The target was the FliG C-terminal domain-containing protein from Pseudomonadota.

Target sequence: KLAPLPENLVDVDDRSIQRLLQEVDSESLLIALKGAEQPLREKFLRNMSQRAADILRDDLANRGPVRLSQVENEQKAILLIVRRLAETGEMVIGSGEDTYV

Starting antibody Fv, numbered sequentially along each chain: VH: EVQLVESGGGLVKPGGSLRLSCAASGFTFGQSSMHWVRQAPGKGLEWVSSIRGRTGKTYYADSVKGRFTISRDNSGNSLFLQMNSLRVEDTAVYYCARELNDKYYYLGGYLLDNWGQGTLVTVSS VL: QSVLTQTPSASGTPGQRVTISCSGSRSNIGRFAVYWFQQFPGAAPQLLIYRNNERPSGVPARFSGSKSDTSASLAISGLRSEDEAHYYCAADDNSLGDAVFGGGTKVTVL

The predicted pose of the binder on its target:
């Protein structure tokens, strides 16, 4: 069972989020973040350039409704990327065990 | 084939104004973010301004904010840069450039895959 | 003064490998993707490398990019006379709120 994007990504260091952003396509990120709470959205936004963050904020505000199944699929895709990056040491997950789902 | 042709450069005195144009062809202009990048003689590249394709939102380098205005006419496939209160340090070749729309556009906006040949702006007494 | 520091020049003979460095900081290269542009004399820049190591269609495989920590490199293997040009790195910069270019590297083919 795959959970939505875990809110404990908020606790992952900024460098790891920056590395993740290099691997996630923008449409997947947009749809996944439509289903995320505001603290997680802000975590991604503060790790973007000022212009990129402005674009994502606009897209989040203007994107119409998205099916829950599509949100879940994109969040799952991002979690697979997180797992891969963690396994290769390119991303540091788990300032605690409850960071992993 | 993507083509971008700048025009409107010339010699102007400090404090003066110029309007640059960029005629675009070979792609869906209205959906592409567009940029102005300049290069002072013998120097490197400096980003100046951009305008987003879908929303028309504009962005400026601090060095030109308040003096330059980027705009576009999507029906006429044209990009513009209105330059006011020109200074000697604005002397440069001005390029218009198309931003490639790829899958990773939240990573930053320097996918400038097509550039015009540039138009020279000289600001001198 | 460029925010990104490039070696000012590099040279090689045909067939050699030439490497161009681009040094930045945690506010730019350490956070964001690196791009490379090639500029022939009298011509506009052209995109050479995007997203650190990707090549646009038409750019030969002998051009390769990499980055480590706050530095990036462009390598030209099998150097050819037509590679003589200026090469610029670029990245977004979080502290400046906009994008920055390196000062450029002139590659000379001997």
């Amino acid at each position: 069972k795959l959970a939505p994007l875990p809110e404990n990504l908020v606790d992952v260091d900024d460098r790891s989020i920056q590395r993740l952003l290099q691997e996630v396509d923008s449409e997947s990120l947009l749809i996944a973040l439509k289903g995320a709470e505001q603290p997680l959205r802000e975590k991604f936004l503060r790790n973007m350039s000022q212009r990129a963050a402005d674009i994502l904020r606009d897209d989040l505000a203007n994107r119409g409704p998205v099916r829950l199944s599509q949100v879940e699929n994109e969040q799952k895709a991002i979690l697979l990327i997180v797992r891969r990056l963690a396994e290769t040491g390119e991303m540091v997950i788990g300032s605690g065990e409850d960071t992993y789902v | 084939e993507v083509q971008l042709v700048e025009s409107g450069g010339g010699l102007v005195k400090p404090g003066g104004s110029l309007r640059l144009s960029c005629a675009a062809s070979g792609f869906t202009f209205g959906q592409s973010s567009m940029h102005w990048v300049r290069q002072a003689p013998g120097k490197g590249l400096e980003w100046v301004s951009s305008i987003r394709g879908r929303t028309g939102k504009t962005y400026y380098a601090d060095s030109v904010k308040g003096r330059f205005t980027i705009s576009r006419d999507n029906s006429g496939n044209s990009l513009f840069l209105q330059m006011n209160s020109l200074r000697v340090e604005d002397t440069a070749v001005y390029y218009c450039a198309r931003e490639l729309n790829d899958k990773y556009y939240y990573l930053g906006g320097y996918l400038l895959d097509n550039w015009g040949q540039g138009t020279l702006v000289t600001v001198s007494s | 003064q460029s925010v990104l520091t490039q070696t000012p020049s590099a040279s090689g003979t045909p067939g050699q490998r030439v490497t161009i460095s681009c040094s930045g900081s945690r506010s730019n290269i350490g956070r964001f993707a690196v791009y490379w542009f090639q500029q022939f004399p009298g011509a506009a820049p052209q995109l050479l490398i995007y997203r650190n190591n990707e090549r646009p269609s038409g750019v030969p495989a002998r051009f390769s990019g990499s980055k480590s920590d706050t530095s990036a490199s462009l390598a030209i293997s099998g150097l050819r006379s037509e590679d003589e040009a200026h090469y610029y790195c670029a990245a977004d910069d979080n502290s400046l709120g906009d994008a920055v270019f390196g000062g450029g590297t002139k590659v000379t083919v001997l």

All structures and binding effects described here were inferred by computation, and none was measured.

## Variant 1: CDR-H3 and CDR-L3

The first variant modeled was VH Y105F with VL G97S, and it appeared to leave binding unaffected relative to the starting design, its parent. Like the tyrosine, VH Phe105 lay against target Ile55 and hydrogen-bonded through its backbone to target Ser26, although it no longer packed against that serine. The hydroxyl therefore seemed dispensable. VL residue 97 only grazed target Gln50 in either form. The parent was retained.

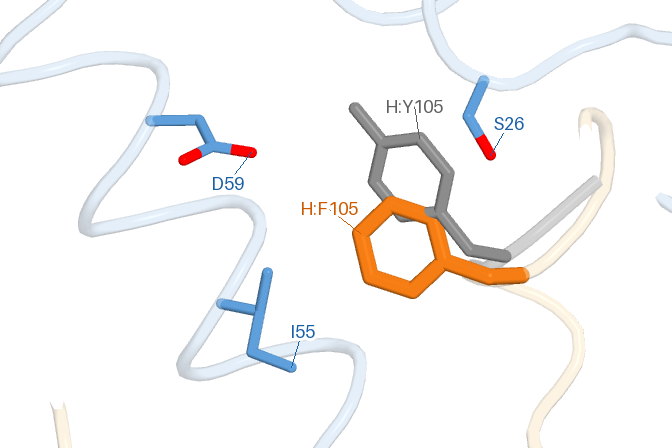
VH Y105F is shown with target Ser26, Ile55 and Asp59, with the old side chain gray, the new one orange and target residues blue. The close-ups each come from a single predicted structure, whose polar contacts are dashed; the text follows the consensus of the predictions, so the two can differ.

## Variant 2: CDR-H3 and CDR-L1

The predicted affinity of VH L107W with VL R31Y came out even with the parent's. VH Leu107 had rested on target Leu21 and Gln22, whereas the bulkier tryptophan kept only Gln22. VL Tyr31 settled against target Gln18, which the arginine had merely brushed. The gain and loss may have canceled, and neither edit was kept.

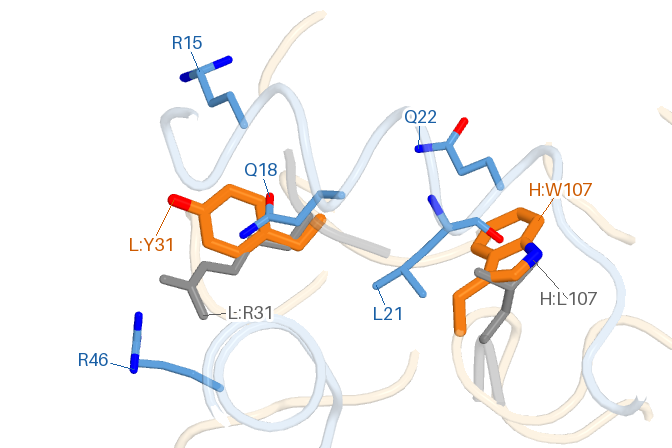
VH L107W and VL R31Y are shown with target Arg15, Gln18, Leu21, Gln22 and Arg46.

## Variant 3: CDR-L1 and CDR-L3

VL R26Q/N94L was predicted to bind about as well as the parent. Glutamine removed a positive charge close to target Arg15, while VL Leu94, like the asparagine, only skirted target Met48 and Ser49. VL Arg31 and Phe32 gained contacts with target Asn47. Relieving the likely repulsion brought no evident net benefit, and the parent stood.

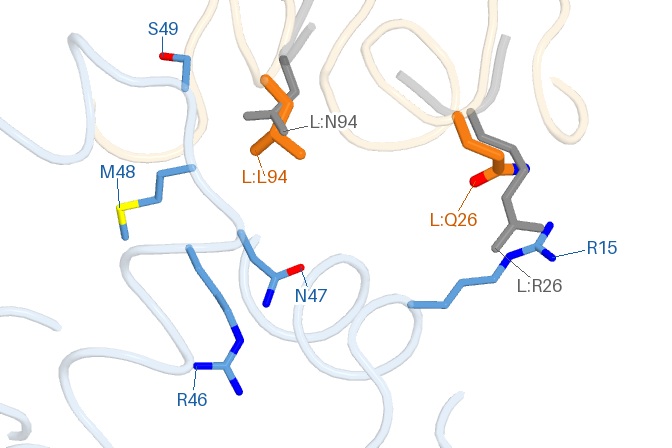
VL R26Q/N94L is shown with target Arg15, Arg46, Asn47, Met48 and Ser49.

## Variant 4: CDR-H3 and CDR-L3

In the model, VH Y106L with VL D92K appeared to impair binding severely. VH Tyr106 had packed against target Ser26, Met48, Ile55 and Leu56 and hydrogen-bonded to Asp59, while VL Asp92 had hydrogen-bonded to target Ser49. Leucine lacks tyrosine's reach and polar tip, and lysine cannot accept a hydrogen bond as aspartate does. No reliable pose emerged, so neither edit could be singled out. Both were discarded.

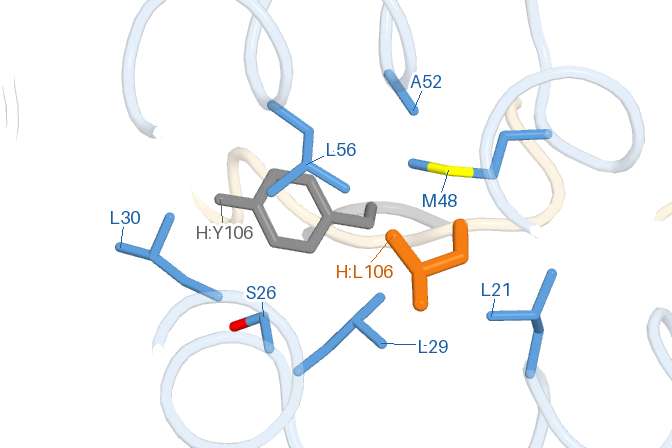
VH Y106L is shown with target Leu21, Ser26, Leu29, Leu30, Met48, Ala52 and Leu56.

## Variant 5: CDR-L3

Set against the parent, VL N94G/G97S came out level in computed affinity. VL Gly94 gave up the asparagine's faint contact with target Met48 and Ser49, and VL Ser97 remained at the fringe of target Gln50. These peripheral side chains apparently contributed little, and the parent was unchanged.

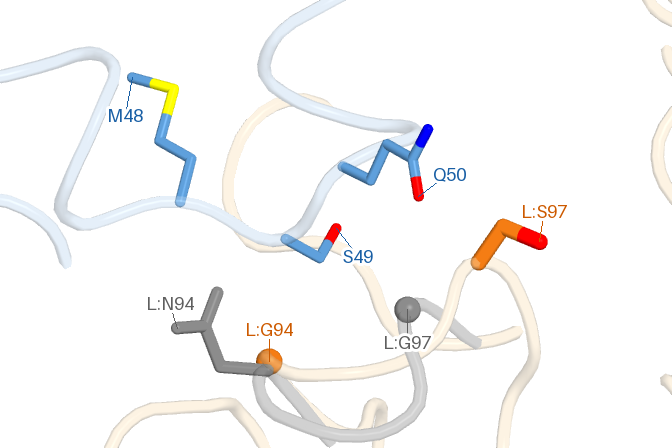
VL N94G/G97S is shown with target Met48, Ser49 and Gln50.

## Variant 6: CDR-H3 and CDR-L1

VH Y104R with VL G30D was predicted to make the Fv a better binder. VH Tyr104 had simply lain along the acidic target stretch Glu23, Val24 and Asp25. Arginine kept the packing on Glu23 and Val24, formed a salt bridge with Asp25, and hydrogen-bonded to the backbone of Gln22 and Glu23. VL Asp30 formed a salt bridge with target Arg15, where glycine had only grazed Gln18. Each edit supplied a complementary charge, so either or both may have helped. This variant became the parent.

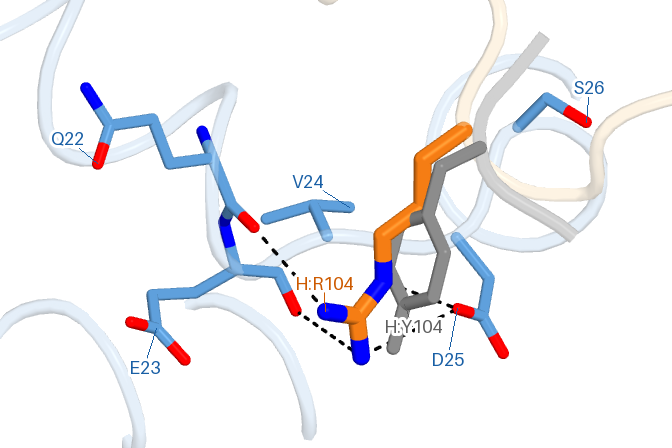
VH Y104R is shown with target Gln22, Glu23, Val24, Asp25 and Ser26.

## Variant 7: CDR-H2 and CDR-H3

The next variant modeled, VH R54S/L111Y, appeared to enhance binding. Serine gave up the salt bridge from VH Arg54 to target Asp59, and VH residue 111 had no stable target contact before or after. Nearby, VH Tyr106 gained a backbone hydrogen bond with target Ser49 and VH Leu107 reached target Gln18, while other contacts lapsed. CDR-H3 may have settled differently, but the contacts did not clearly explain the gain. Both edits were carried forward.

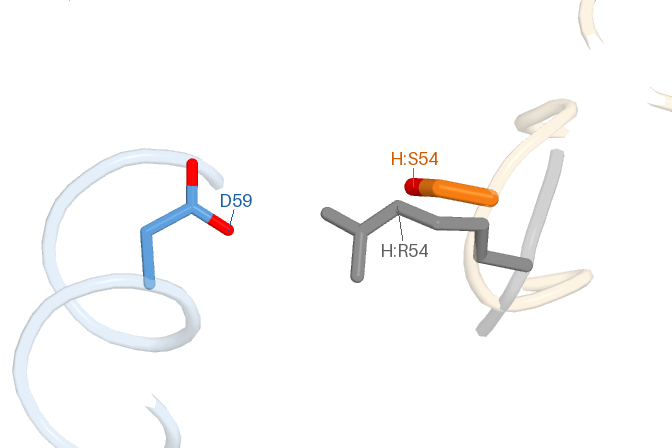
VH R54S is shown with target Asp59.

## Variant 8: CDR-H1, CDR-L1 and CDR-L3

The predicted affinity of VH S33D with VL A33V/S95I came out ahead of the parent's. VH Asp33 formed a salt bridge with target Arg51, which the serine had not engaged. VL residue 33 stayed clear of the target, and VL Ile95 just reached target Gln50. VH Tyr105 and Tyr106 regained backbone hydrogen bonds to target Ser26, while VH Arg52 lost its salt bridge to target Asp59. The new charge pair was a plausible contributor but was not tested alone. All three edits were kept.

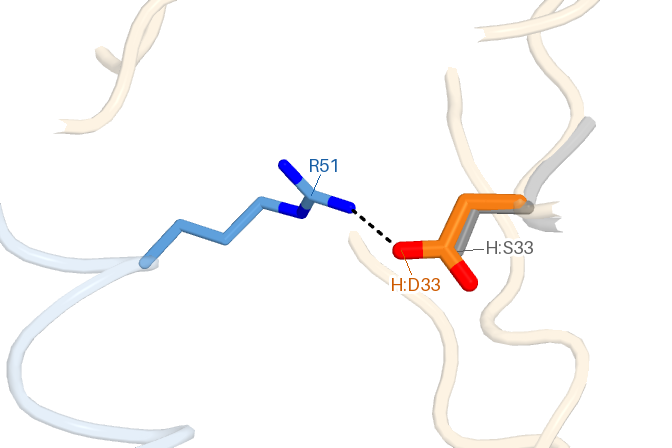
VH S33D is shown with target Arg51.

## Variant 9: CDR-H2 and CDR-H3

VH Y59K/Y106S/L107P was predicted to leave the Fv a far poorer binder. VH Lys59 lost the tyrosine's packing on target Arg51 and Asp54 and its hydrogen bond to Asp54. VH Ser106 was too small to cover the hydrophobic patch around target Met48, Ile55 and Leu56. VH Pro107 lay against target Gln18 and Leu21 rather than Leu21 and Gln22. The pose shifted, and VH Lys103 let go of target Asp25 and Ser26. Losing both aromatic rings probably undermined the fit, and the variant was dropped.

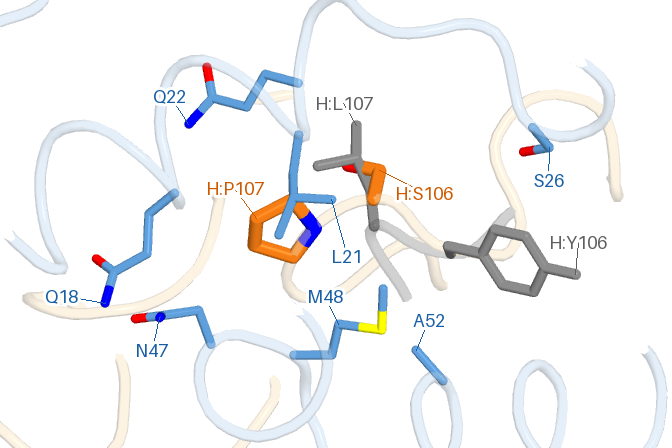
VH Y106S/L107P is shown with target Gln18, Leu21, Gln22, Ser26, Asn47, Met48 and Ala52.

## Variant 10: CDR-H2 and CDR-H3

When modeled, VH K57H/R104D appeared to weaken binding greatly. VH Lys57 had formed salt bridges with target Asp54 and Asp58, which a shorter, mostly neutral histidine would struggle to maintain. Aspartate in place of VH Arg104 would present a negative charge to target Glu23 and Asp25. No dependable pose was found, so these charge arguments remained inferences. The parent was retained.

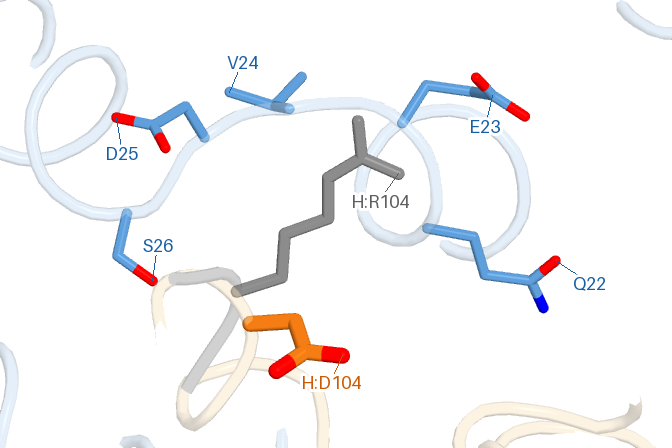
VH R104D is shown with target Gln22, Glu23, Val24, Asp25 and Ser26.

## Variant 11: CDR-L1

In computed affinity, VL F32I/V33N fell far behind the parent. The ring of VL Phe32 had rested on target Met48 and Ser49, but the shorter, branched isoleucine made no lasting contact. VL Asn33 only brushed target Gln22. New contacts from VL Asn94 to target Ser49 evidently did not compensate. The missing ring was the likelier cause, and neither edit was kept.

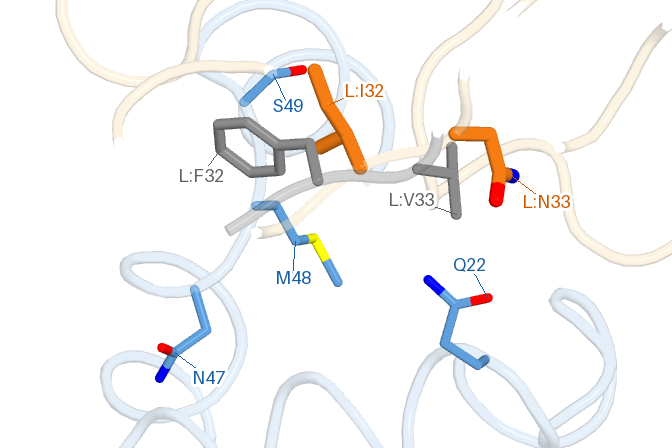
VL F32I/V33N is shown with target Gln22, Asn47, Met48 and Ser49.

## Variant 12: CDR-H3 and CDR-L1

VH Y105K/Y106Q with VL R31P was predicted to leave binding essentially unchanged. VH Lys105 lost the packing on target Ile55, and VL Pro31 lost the arginine's hydrogen bond to the backbone of target Arg46. VH Gln106, however, packed against target Leu21, Ser26, Leu29 and Met48 and hydrogen-bonded to the backbone of Val24 and Ser49. Unlike leucine or serine, glutamine combines length with a polar tip, which may have let it stand in for tyrosine. The parent stayed in place.

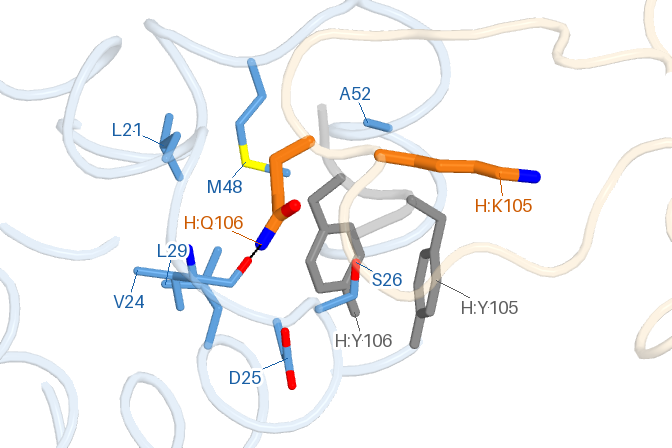
VH Y105K/Y106Q is shown with target Leu21, Val24, Asp25, Ser26, Leu29, Met48 and Ala52.

## Variant 13: CDR-H3 and CDR-L1

Here the model carried VH L107S with VL R31Q, and binding appeared to improve. Despite its size, VH Ser107 kept contact with target Leu21 and Gln22. VL Gln31 traded the hydrogen bond to target Arg46 for packing on Gln18. VH Arg104 added a salt bridge with target Glu23, VH Tyr106 reached target Leu29 and VL Val33 met target Gln22, although VH Asp33 lost its bridge to target Arg51. The smaller side chains may have allowed a closer fit. This variant became the parent.

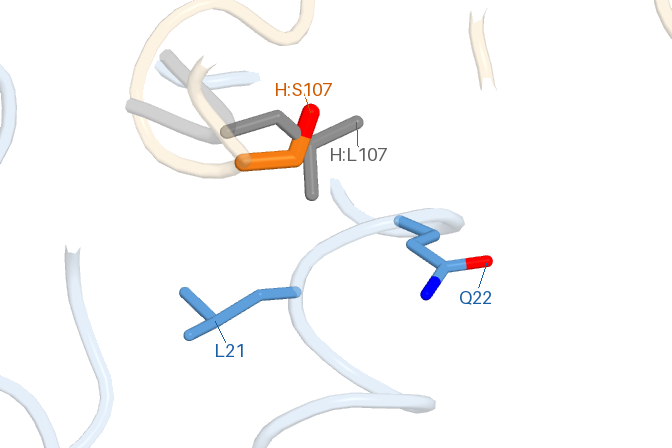
VH L107S is shown with target Leu21 and Gln22.

## Variant 14: CDR-H3, CDR-L1 and CDR-L3

The predicted affinity of VH K103G with VL Q31R/G97N came out behind the parent's. VH Gly103 preserved the backbone hydrogen bonds to target Ser26 but lost the lysine's packing on Asp25, and neighboring VH Arg104 lost its salt bridges to target Glu23 and Asp25. VL Arg31 returned from target Gln18 to Arg46, and VL Asn97 hydrogen-bonded to target Gln50. A looser hold on the acidic stretch probably outweighed that new bond and the restored VH Asp33 salt bridge. The edits were discarded.

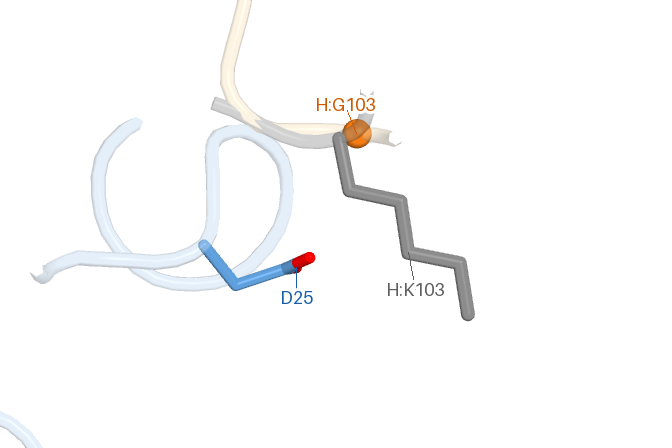
VH K103G is shown with target Asp25.

## Variant 15: CDR-H2 and CDR-L2

VH R52G with VL R51S was predicted to make the Fv a much poorer binder. VH Arg52 had packed against target Ile55, and VL Arg51 against target Gln22. Neither small replacement held a contact, and VH Lys57 lost its salt bridge to target Asp58. The arginines seemed to have served through their reach, since neither formed a salt bridge in the parent. Both were retained.

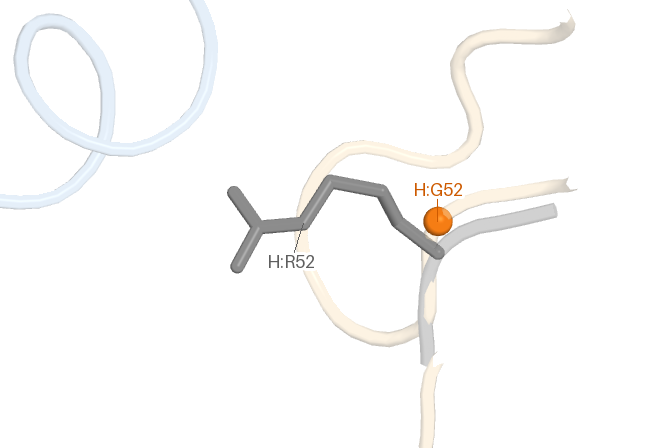
VH R52G is shown with the old binder laid onto the new pose, with no target residue close enough to be drawn.

## Variant 16: CDR-H3 and CDR-L3

As modeled, VH Y106I with VL G97S appeared to impair binding severely. VH Ile106 lay against target Leu21 and Gln22, abandoning the tyrosine's contacts with Ser26, Leu29, Met48, Ile55, Leu56 and Asp59. VH Tyr105 took over Leu56 and Asp59, but VH Arg104 lost its bonds to target Glu23. VL Ser97 hydrogen-bonded to target Gln50. Because VL G97S had appeared in two neutral variants, the isoleucine was the likelier cause. The parent was kept.

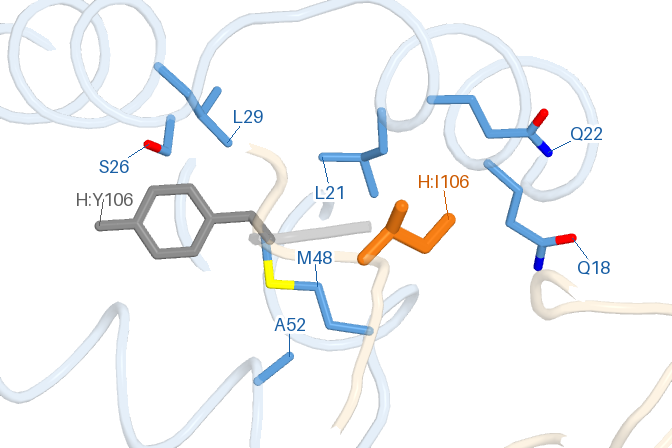
VH Y106I is shown with target Gln18, Leu21, Gln22, Ser26, Leu29, Met48 and Ala52.

## What the predictions favored

Variant 13 was the best design, with a confidently modeled interface and predicted binding far better than at the start. It carried VH S33D/R54S/Y104R/L107S/L111Y and VL G30D/R31Q/A33V/S95I.

Final sequence: VH: EVQLVESGGGLVKPGGSLRLSCAASGFTFGQSDMHWVRQAPGKGLEWVSSIRGSTGKTYYADSVKGRFTISRDNSGNSLFLQMNSLRVEDTAVYYCARELNDKRYYSGGYYLDNWGQGTLVTVSS VL: QSVLTQTPSASGTPGQRVTISCSGSRSNIDQFVVYWFQQFPGAAPQLLIYRNNERPSGVPARFSGSKSDTSASLAISGLRSEDEAHYYCAADDNILGDAVFGGGTKVTVL

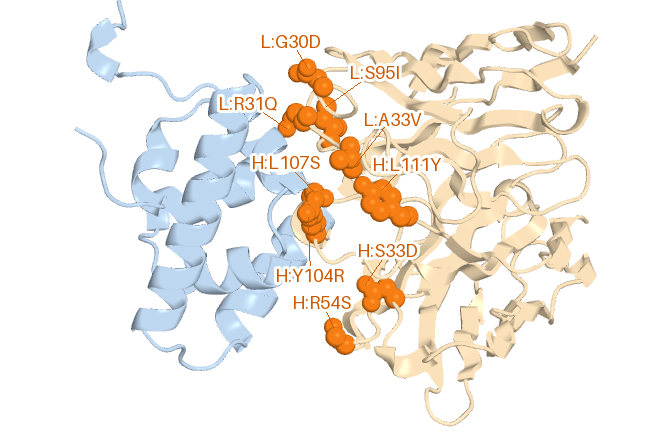
The final complex is shown with the target pale blue, the binder pale orange and side chains that differ from the start as orange spheres.

Because edits came in groups, the preferences at single positions remained inferences. At the center, the predictions favored a long, polar-tipped side chain at VH 106, against target Ser26, Leu29 and Met48. Tyrosine also reached target Ile55, Leu56 and Asp59, and glutamine was tolerated. Beside it, the backbone of VH 103, 105 and 106 hydrogen-bonded to target Ser26, and a small serine sufficed at VH 107.

Around this core, they favored complementary charges: VH Lys103 and Arg104 at target Glu23 and Asp25, VH Lys57 at target Asp54 and Asp58, VH Glu99 at target Arg51, and VL Asp30 at target Arg15. They also favored keeping the rings of VH Tyr59 and VL Phe32, the long side chains of VH Arg52 and VL Arg51, and the hydrogen bond from VL Asp92 to target Ser49. VL 94 and 97 offered little to gain. The changes to avoid were leucine, isoleucine or serine at VH 106, a negative charge at VH 104, and shortening the side chains that reached target Gln22, Asp25, Met48 and Ile55 from VL 51, VH 103, VL 32 and VH 52, respectively.